# Nanobody mutations at the interface with Helicobacter pylori bL21

The target is large ribosomal subunit protein bL21 from Helicobacter pylori.

Target sequence: MSYAIFKHGGKQYKVVEGDIVLLDKMNKEPKALVELVEVLAVSKEGKLSCGKPFVNGAKIEAEVINEGRSKKVITFKKRRRKDSKTKRGFRRDFTRVRITKIVA

Starting nanobody: EVQLVESGGGLVQPGGSLTLSCAASGSVSNILLTAWYRQAPGKKRELVAGIFDLGFTVYMDSVKGRFTISRDNAKNSVYLQMNSLRAEDTAVYYCAAILERGGEWKFYWGQGTLVTVSS

Predicted starting complex, target first:
Amino acid sequence: MSYAIFKHGGKQYKVVEGDIVLLDKMNKEPKALVELVEVLAVSKEGKLSCGKPFVNGAKIEAEVINEGRSKKVITFKKRRRKDSKTKRGFRRDFTRVRITKIVA
Amino acid sequence: EVQLVESGGGLVQPGGSLTLSCAASGSVSNILLTAWYRQAPGKKRELVAGIFDLGFTVYMDSVKGRFTISRDNAKNSVYLQMNSLRAEDTAVYYCAAILERGGEWKFYWGQGTLVTVSS
């Protein structure tokens, strides 16, 4: 089974073809085709490759399903006094995609 | 600057086990990937296993299920547990690290540790 690890929005994702993943918002319409080129590692047909840091010639093809906002994320604070303004939790915008093809 | 020192290699019989260690020293922040490569005589150096900063692991197919890569951040060390060793696993094993320094990606190698699997 082929898999890949890629970087998007400062995050890493490990995926196989067919996976549905939530990526940082890309501002794309449903059915849009996107390519993810920051591929850190790929395993395909028994061959494992890692990039330095990106694997040359590798890409991940995906299809946008929709976009939305995730639920609130409340961060834990360890300090007794507040040095920043944290008035409420925040939500992260996402683009939901289906991974259609891992190209290596 | 970063230095990588491998240890744990040696002679072992088929079916045996070894644990390789890779200790990193120096300015070891911002490591993206620590990996084990190996090179048998007359062959290209090949990626065996890797562990990314966020914990994802990768393995070459022939070692999956037999080898386990792990990390101890408190000791700046990465380990390769090798079980069910076969003669084909005989090679010099190298630790490698990819990190960012000064906006550029840097790749560092250790000097290698020899693993011999032989009756």

However plausible they look, all structures and binding effects here are computed predictions, not measurements.

## CDR2 and the target's strands

The first mutant changes D to T at position 53 of the nanobody (numbered sequentially), where D53 hydrogen-bonds to target Q12. The predicted bond with the target is weaker than in the template, meaning the best design so far. The mutant cannot be placed reliably; threonine may be too short to reach Q12 well.

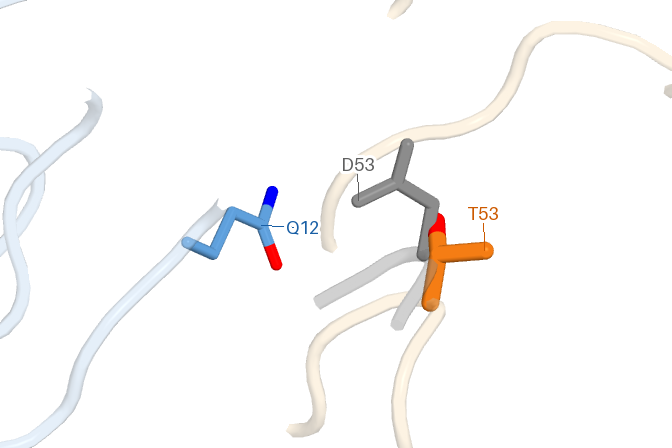
D to T at position 53, with the old side chain in gray, the new one in orange and target Q12 in blue. Here and below, any dashes link polar atoms that lie close in one sampled model; some don't hold up in repeat predictions, and the text doesn't count them.

Next is V to L at position 58, where valine rests against target Y3 and L48. This mutant is predicted to bind more loosely than the template. Its binding mode is uncertain, so no contacts explain the loss.

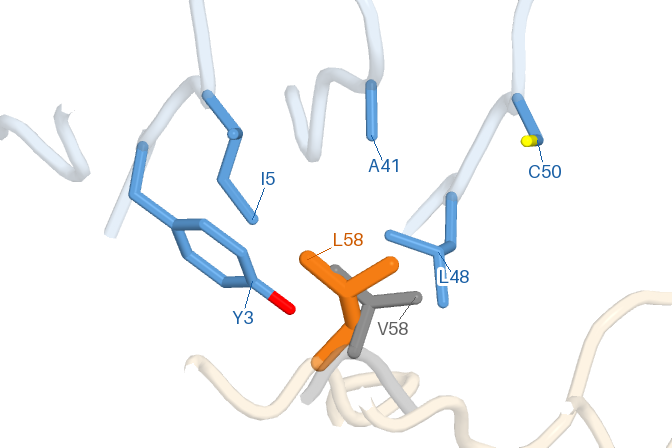
V to L at position 58, with target Y3, I5, A41, L48 and C50.

## CDR3 beside target P53

W to Y at position 105 replaces a ring that lies on target P53. Predicted recognition of the target is about equal to the template's. Tyrosine keeps that contact and hydrogen-bonds to target K7, perhaps offsetting its smaller surface. The template retains W105.

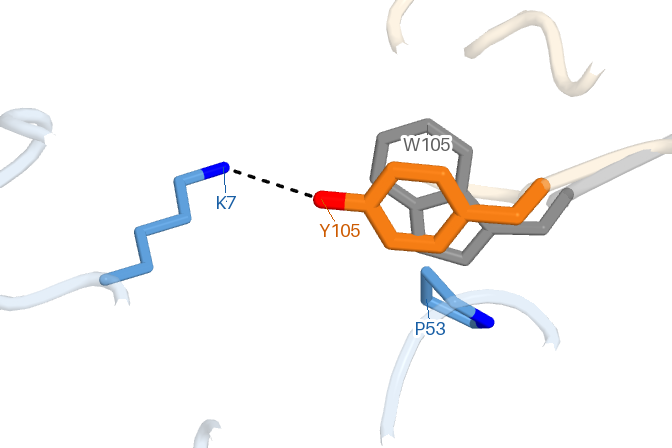
W to Y at position 105, with target K7 and P53.

## CDR2 around target Q12

A double mutant combines F to W at position 52 with L to N at position 54. F52 sits on target I5, L40 and A41, and L54 touches target Q12. Relative to the template, computed binding deteriorates sharply, and no dependable complex emerges. Tryptophan may crowd the hydrophobic patch, or asparagine may lose leucine's packing, but the effects cannot be separated.

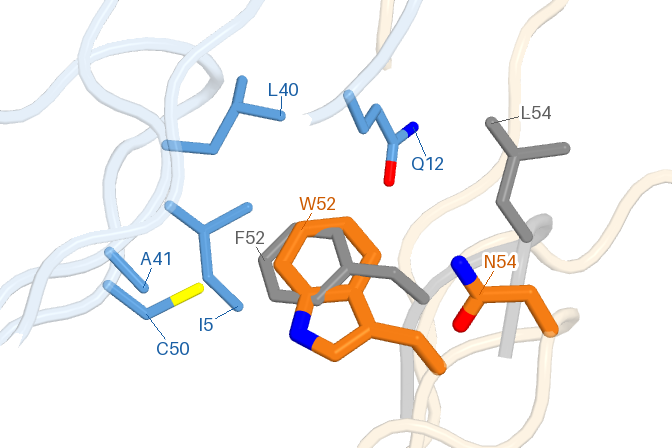
F to W at position 52 and L to N at position 54, with target I5, Q12, L40, A41 and C50.

D to E at position 53 lengthens the acid that hydrogen-bonds to target Q12. The modelled association is about as strong as the template's. Glutamate makes the same hydrogen bond, suggesting room for an extra methylene. D53 stays.

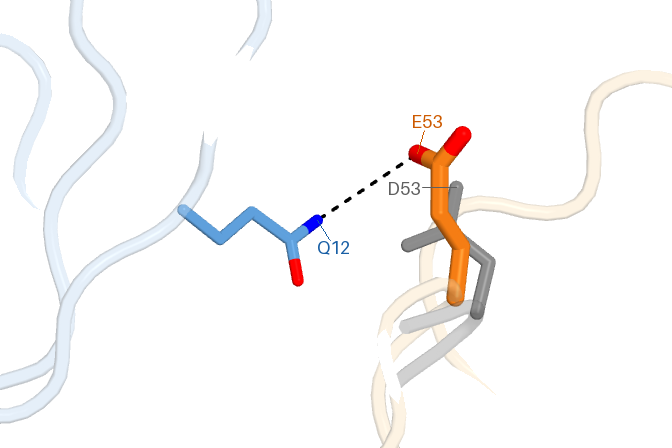
D to E at position 53, with target Q12.

D to Y at position 53 gives that same partner of Q12 an aromatic ring. The prediction is a looser hold than the template's, with no trustworthy placement. The bulky ring probably cannot put its hydroxyl where the carboxylate sits.

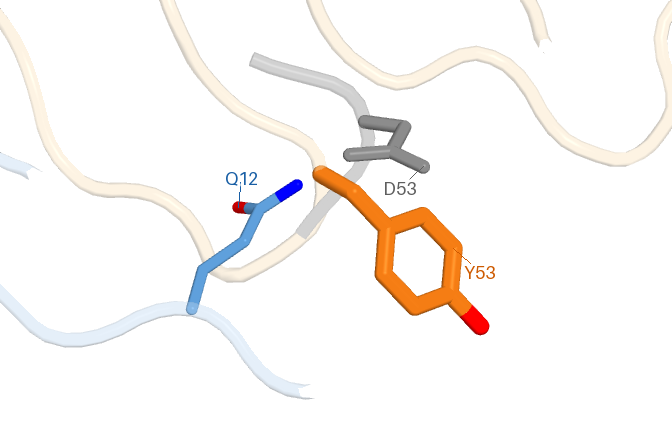
D to Y at position 53, with target Q12.

F to I at position 56 alters a residue lying across target I5, Q12 and K14. Predicted recognition is greatly improved, and this mutant becomes the template. Isoleucine keeps those contacts and adds target Y13. Elsewhere, nanobody L32 reaches target P53, and nanobody D61 forms a backbone-to-backbone hydrogen bond with target G46. The smaller, β-branched side chain may let the whole nanobody settle more snugly against the strands.

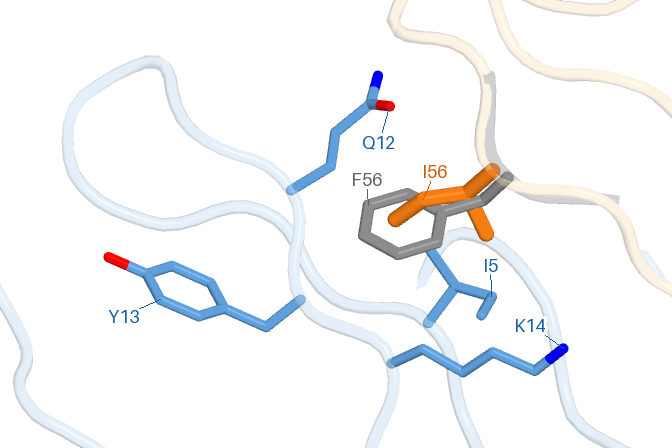
F to I at position 56, with target I5, Q12, Y13 and K14.

## CDR1 and CDR3 along target C50 to P53

L to W at position 33 enlarges a CDR1 residue that touches target C50. Binding is expected to fall far below the template's. Tryptophan keeps that contact and hydrogen-bonds to the backbone of target G51. However, nanobody F52 trades target I5 for C50, and nanobody D61 loses its backbone bond to target G46. The large ring seems to gain a local bond by disturbing the wider fit.

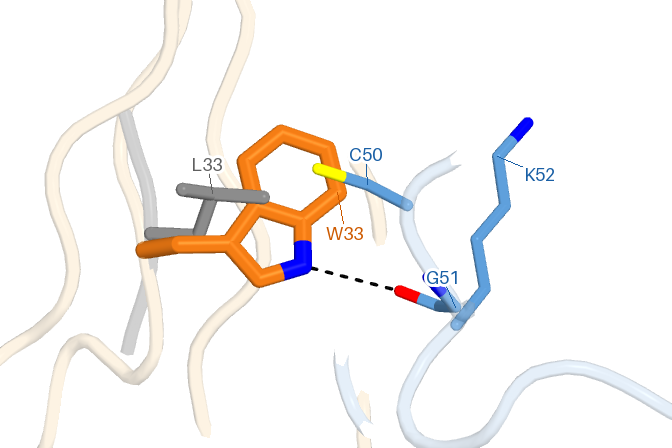
L to W at position 33, with target C50, G51 and K52.

In CDR3, R to E at position 101 comes together with F to Y at position 107. R101 has no lasting target contact, while F107 leans on target K52. The computed bond with the target is stronger, and both mutations enter the template.

Y107 still meets K52 and adds a hydrogen bond to the backbone of target G51, while nanobody W105 also gains contact with K52. E101 finds no stable partner. The new hydroxyl is a plausible cause, but the charge reversal could also help with this lysine-rich target, and neither is tested alone.

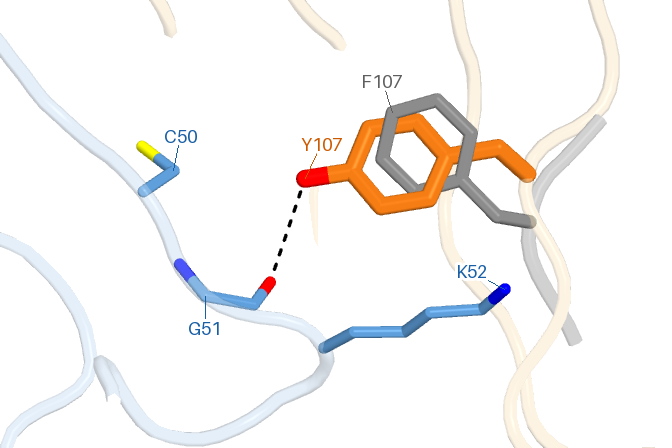
F to Y at position 107, with target C50, G51 and K52.

Another mutant pairs L to Y at position 32 with K to R at position 106. L32 contacts target P53, and K106 only grazes target K52. The pair is modelled as binding much more loosely than the template. Y32 spans target L40 and P53, R106 makes no persistent contact, and nanobody Y107 loses its hydrogen bond to target G51. That loss may matter, though either mutation could be responsible.

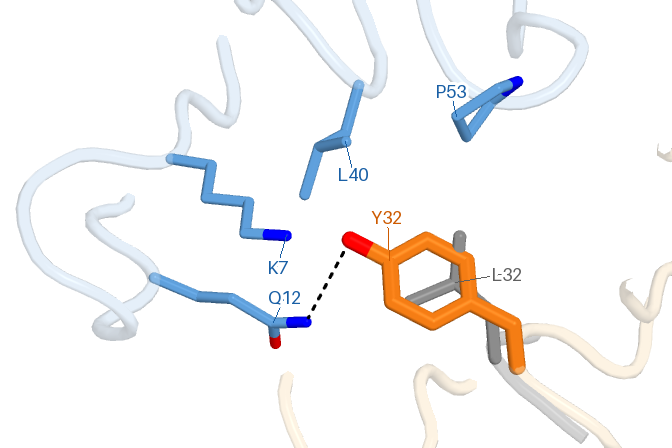
L to Y at position 32, with target K7, Q12, L40 and P53.

## CDR2 and CDR1 near target Q12

D to N at position 53 removes the charge from the residue that hydrogen-bonds to target Q12. Predicted recognition roughly matches the template's. Asparagine preserves the hydrogen bond, which suggests that a well-placed polar group matters more than charge. The template keeps D53.

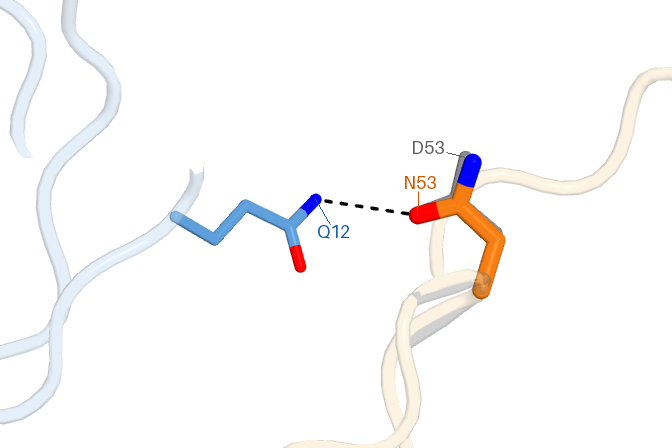
D to N at position 53, with target Q12.

L to F at position 32 replaces the leucine touching target P53. In the model, binding persists essentially unchanged. Phenylalanine reaches target L40 as well as P53, to no evident benefit, and L32 stays. An aromatic ring is apparently tolerated here, so the earlier double mutant more likely suffers from tyrosine's hydroxyl, from R106 or from their combination.

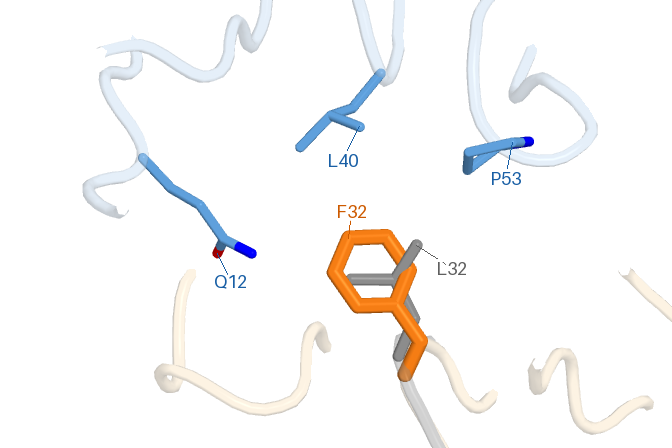
L to F at position 32, with target Q12, L40 and P53.

## CDR2 backbone and side chains

T to Q at position 57 changes a residue that makes a backbone hydrogen bond with target K14. The complex is predicted to be about as strong as the template's. The hydrogen bond survives, presumably because it does not depend on this side chain, although nanobody L32 loses target P53. The mutation is not carried forward.

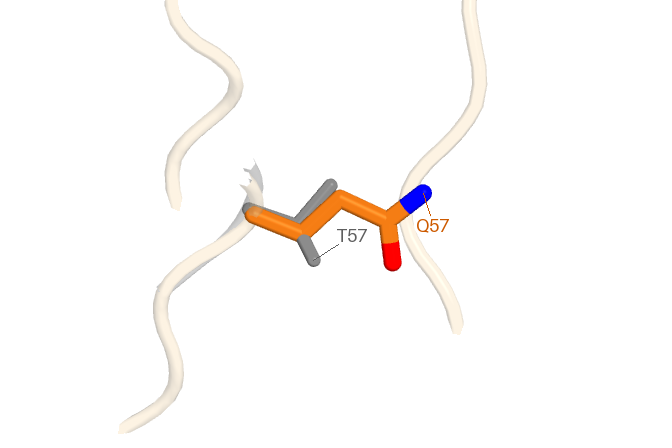
T to Q at position 57, with no target residue near enough to show.

D to T at position 53 returns on the current template, where aspartate still hydrogen-bonds to target Q12. The expected hold on the target is far looser. Threonine merely brushes Q12, while nanobody L32 and W105 lose target P53 and K52, respectively. Being polar seems insufficient without the reach and shape to make the hydrogen bond.

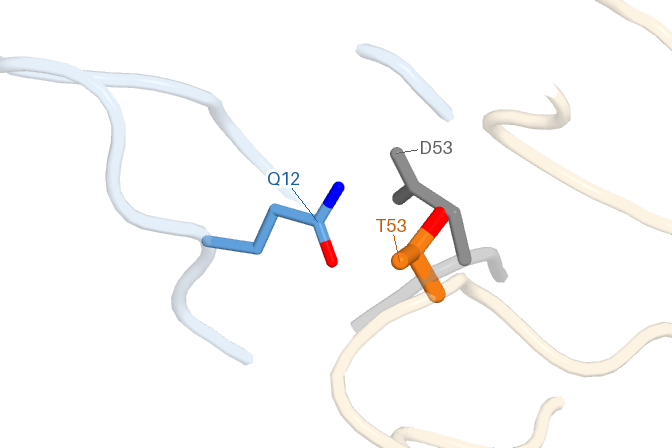
D to T at position 53, beside target Q12.

V to L at position 58 also returns, with valine now touching target Y3, I5 and L48. Computed recognition is about equal to the template's, and V58 stays. Leucine keeps the same partners, while nanobody M60 gains target L48 and nanobody L32 loses target P53. Since this mutation fares worse in the starting design, its effect appears to depend on the surrounding interface.

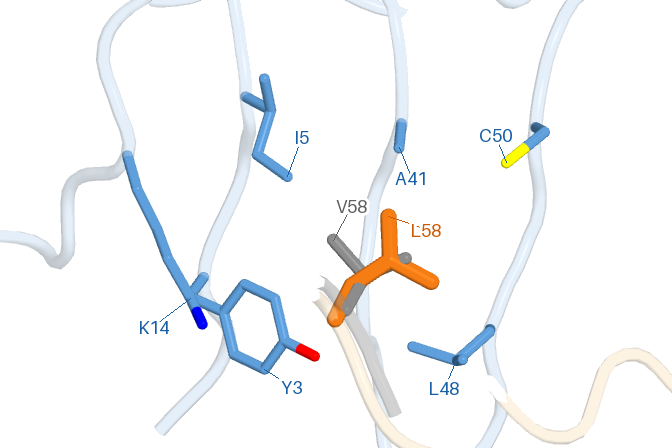
V to L at position 58, with target Y3, I5, K14, A41, L48 and C50.

## CDR3 and the target's G51 to P53 loop

I to L at position 98 alters a residue that touches target K52 in the starting design but has no consistent contact in the template. Predicted binding improves, and the mutation is kept. Leucine lies against target K52 and P53. Moving the branch one carbon farther from the backbone probably fits the same hydrophobic volume better to this loop.

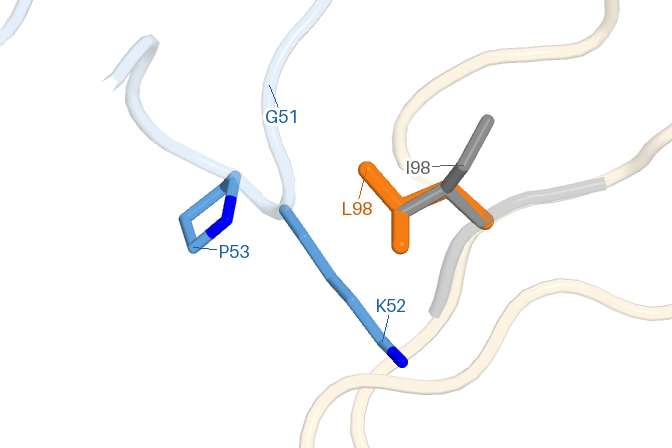
I to L at position 98, with target G51, K52 and P53.

## The whole interface

The best design carries F to I at position 56, I to L at position 98, R to E at position 101 and F to Y at position 107. It is predicted to bind far better than the starting nanobody, and its interface is modelled with confidence.

Final nanobody: EVQLVESGGGLVQPGGSLTLSCAASGSVSNILLTAWYRQAPGKKRELVAGIFDLGITVYMDSVKGRFTISRDNAKNSVYLQMNSLRAEDTAVYYCAALLEEGGEWKYYWGQGTLVTVSS

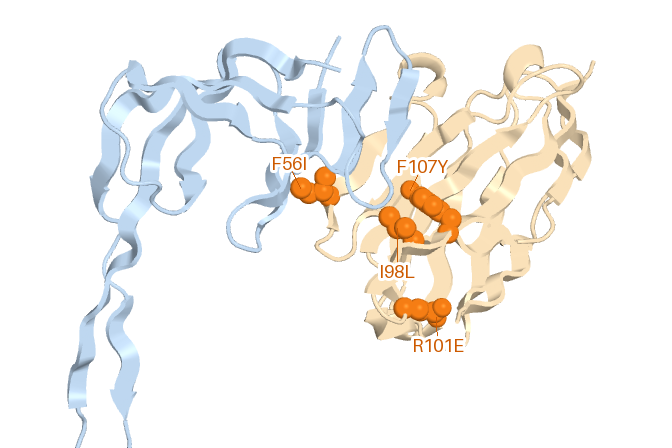
The final complex, with the target in pale blue, the nanobody in pale orange and the mutated side chains as orange spheres.

Along the target's strands, the predictions favor closely fitted hydrophobic side chains. Nanobody F52 covers target I5, L40 and A41, nanobody V58 meets target Y3, I5 and L48, and nanobody L33 and L47 rest on target C50. The clearest gain comes from isoleucine in place of phenylalanine at position 56.

Nanobody position 53 needs a hydrogen-bond partner for target Q12, with D, E and N serving about equally. Backbone hydrogen bonds link nanobody T57, Y59 and D61 to target K14, Y3 and G46, respectively. At the target's G51 to P53 loop, the predictions favor L at nanobody position 98, an aromatic ring at 105, and Y at 107 together with E at 101.

The predictions argue against T or Y at 53, W at 33, W52 paired with N54, and Y32 paired with R106. They favor new contacts that leave the existing hydrogen bonds and central packing intact.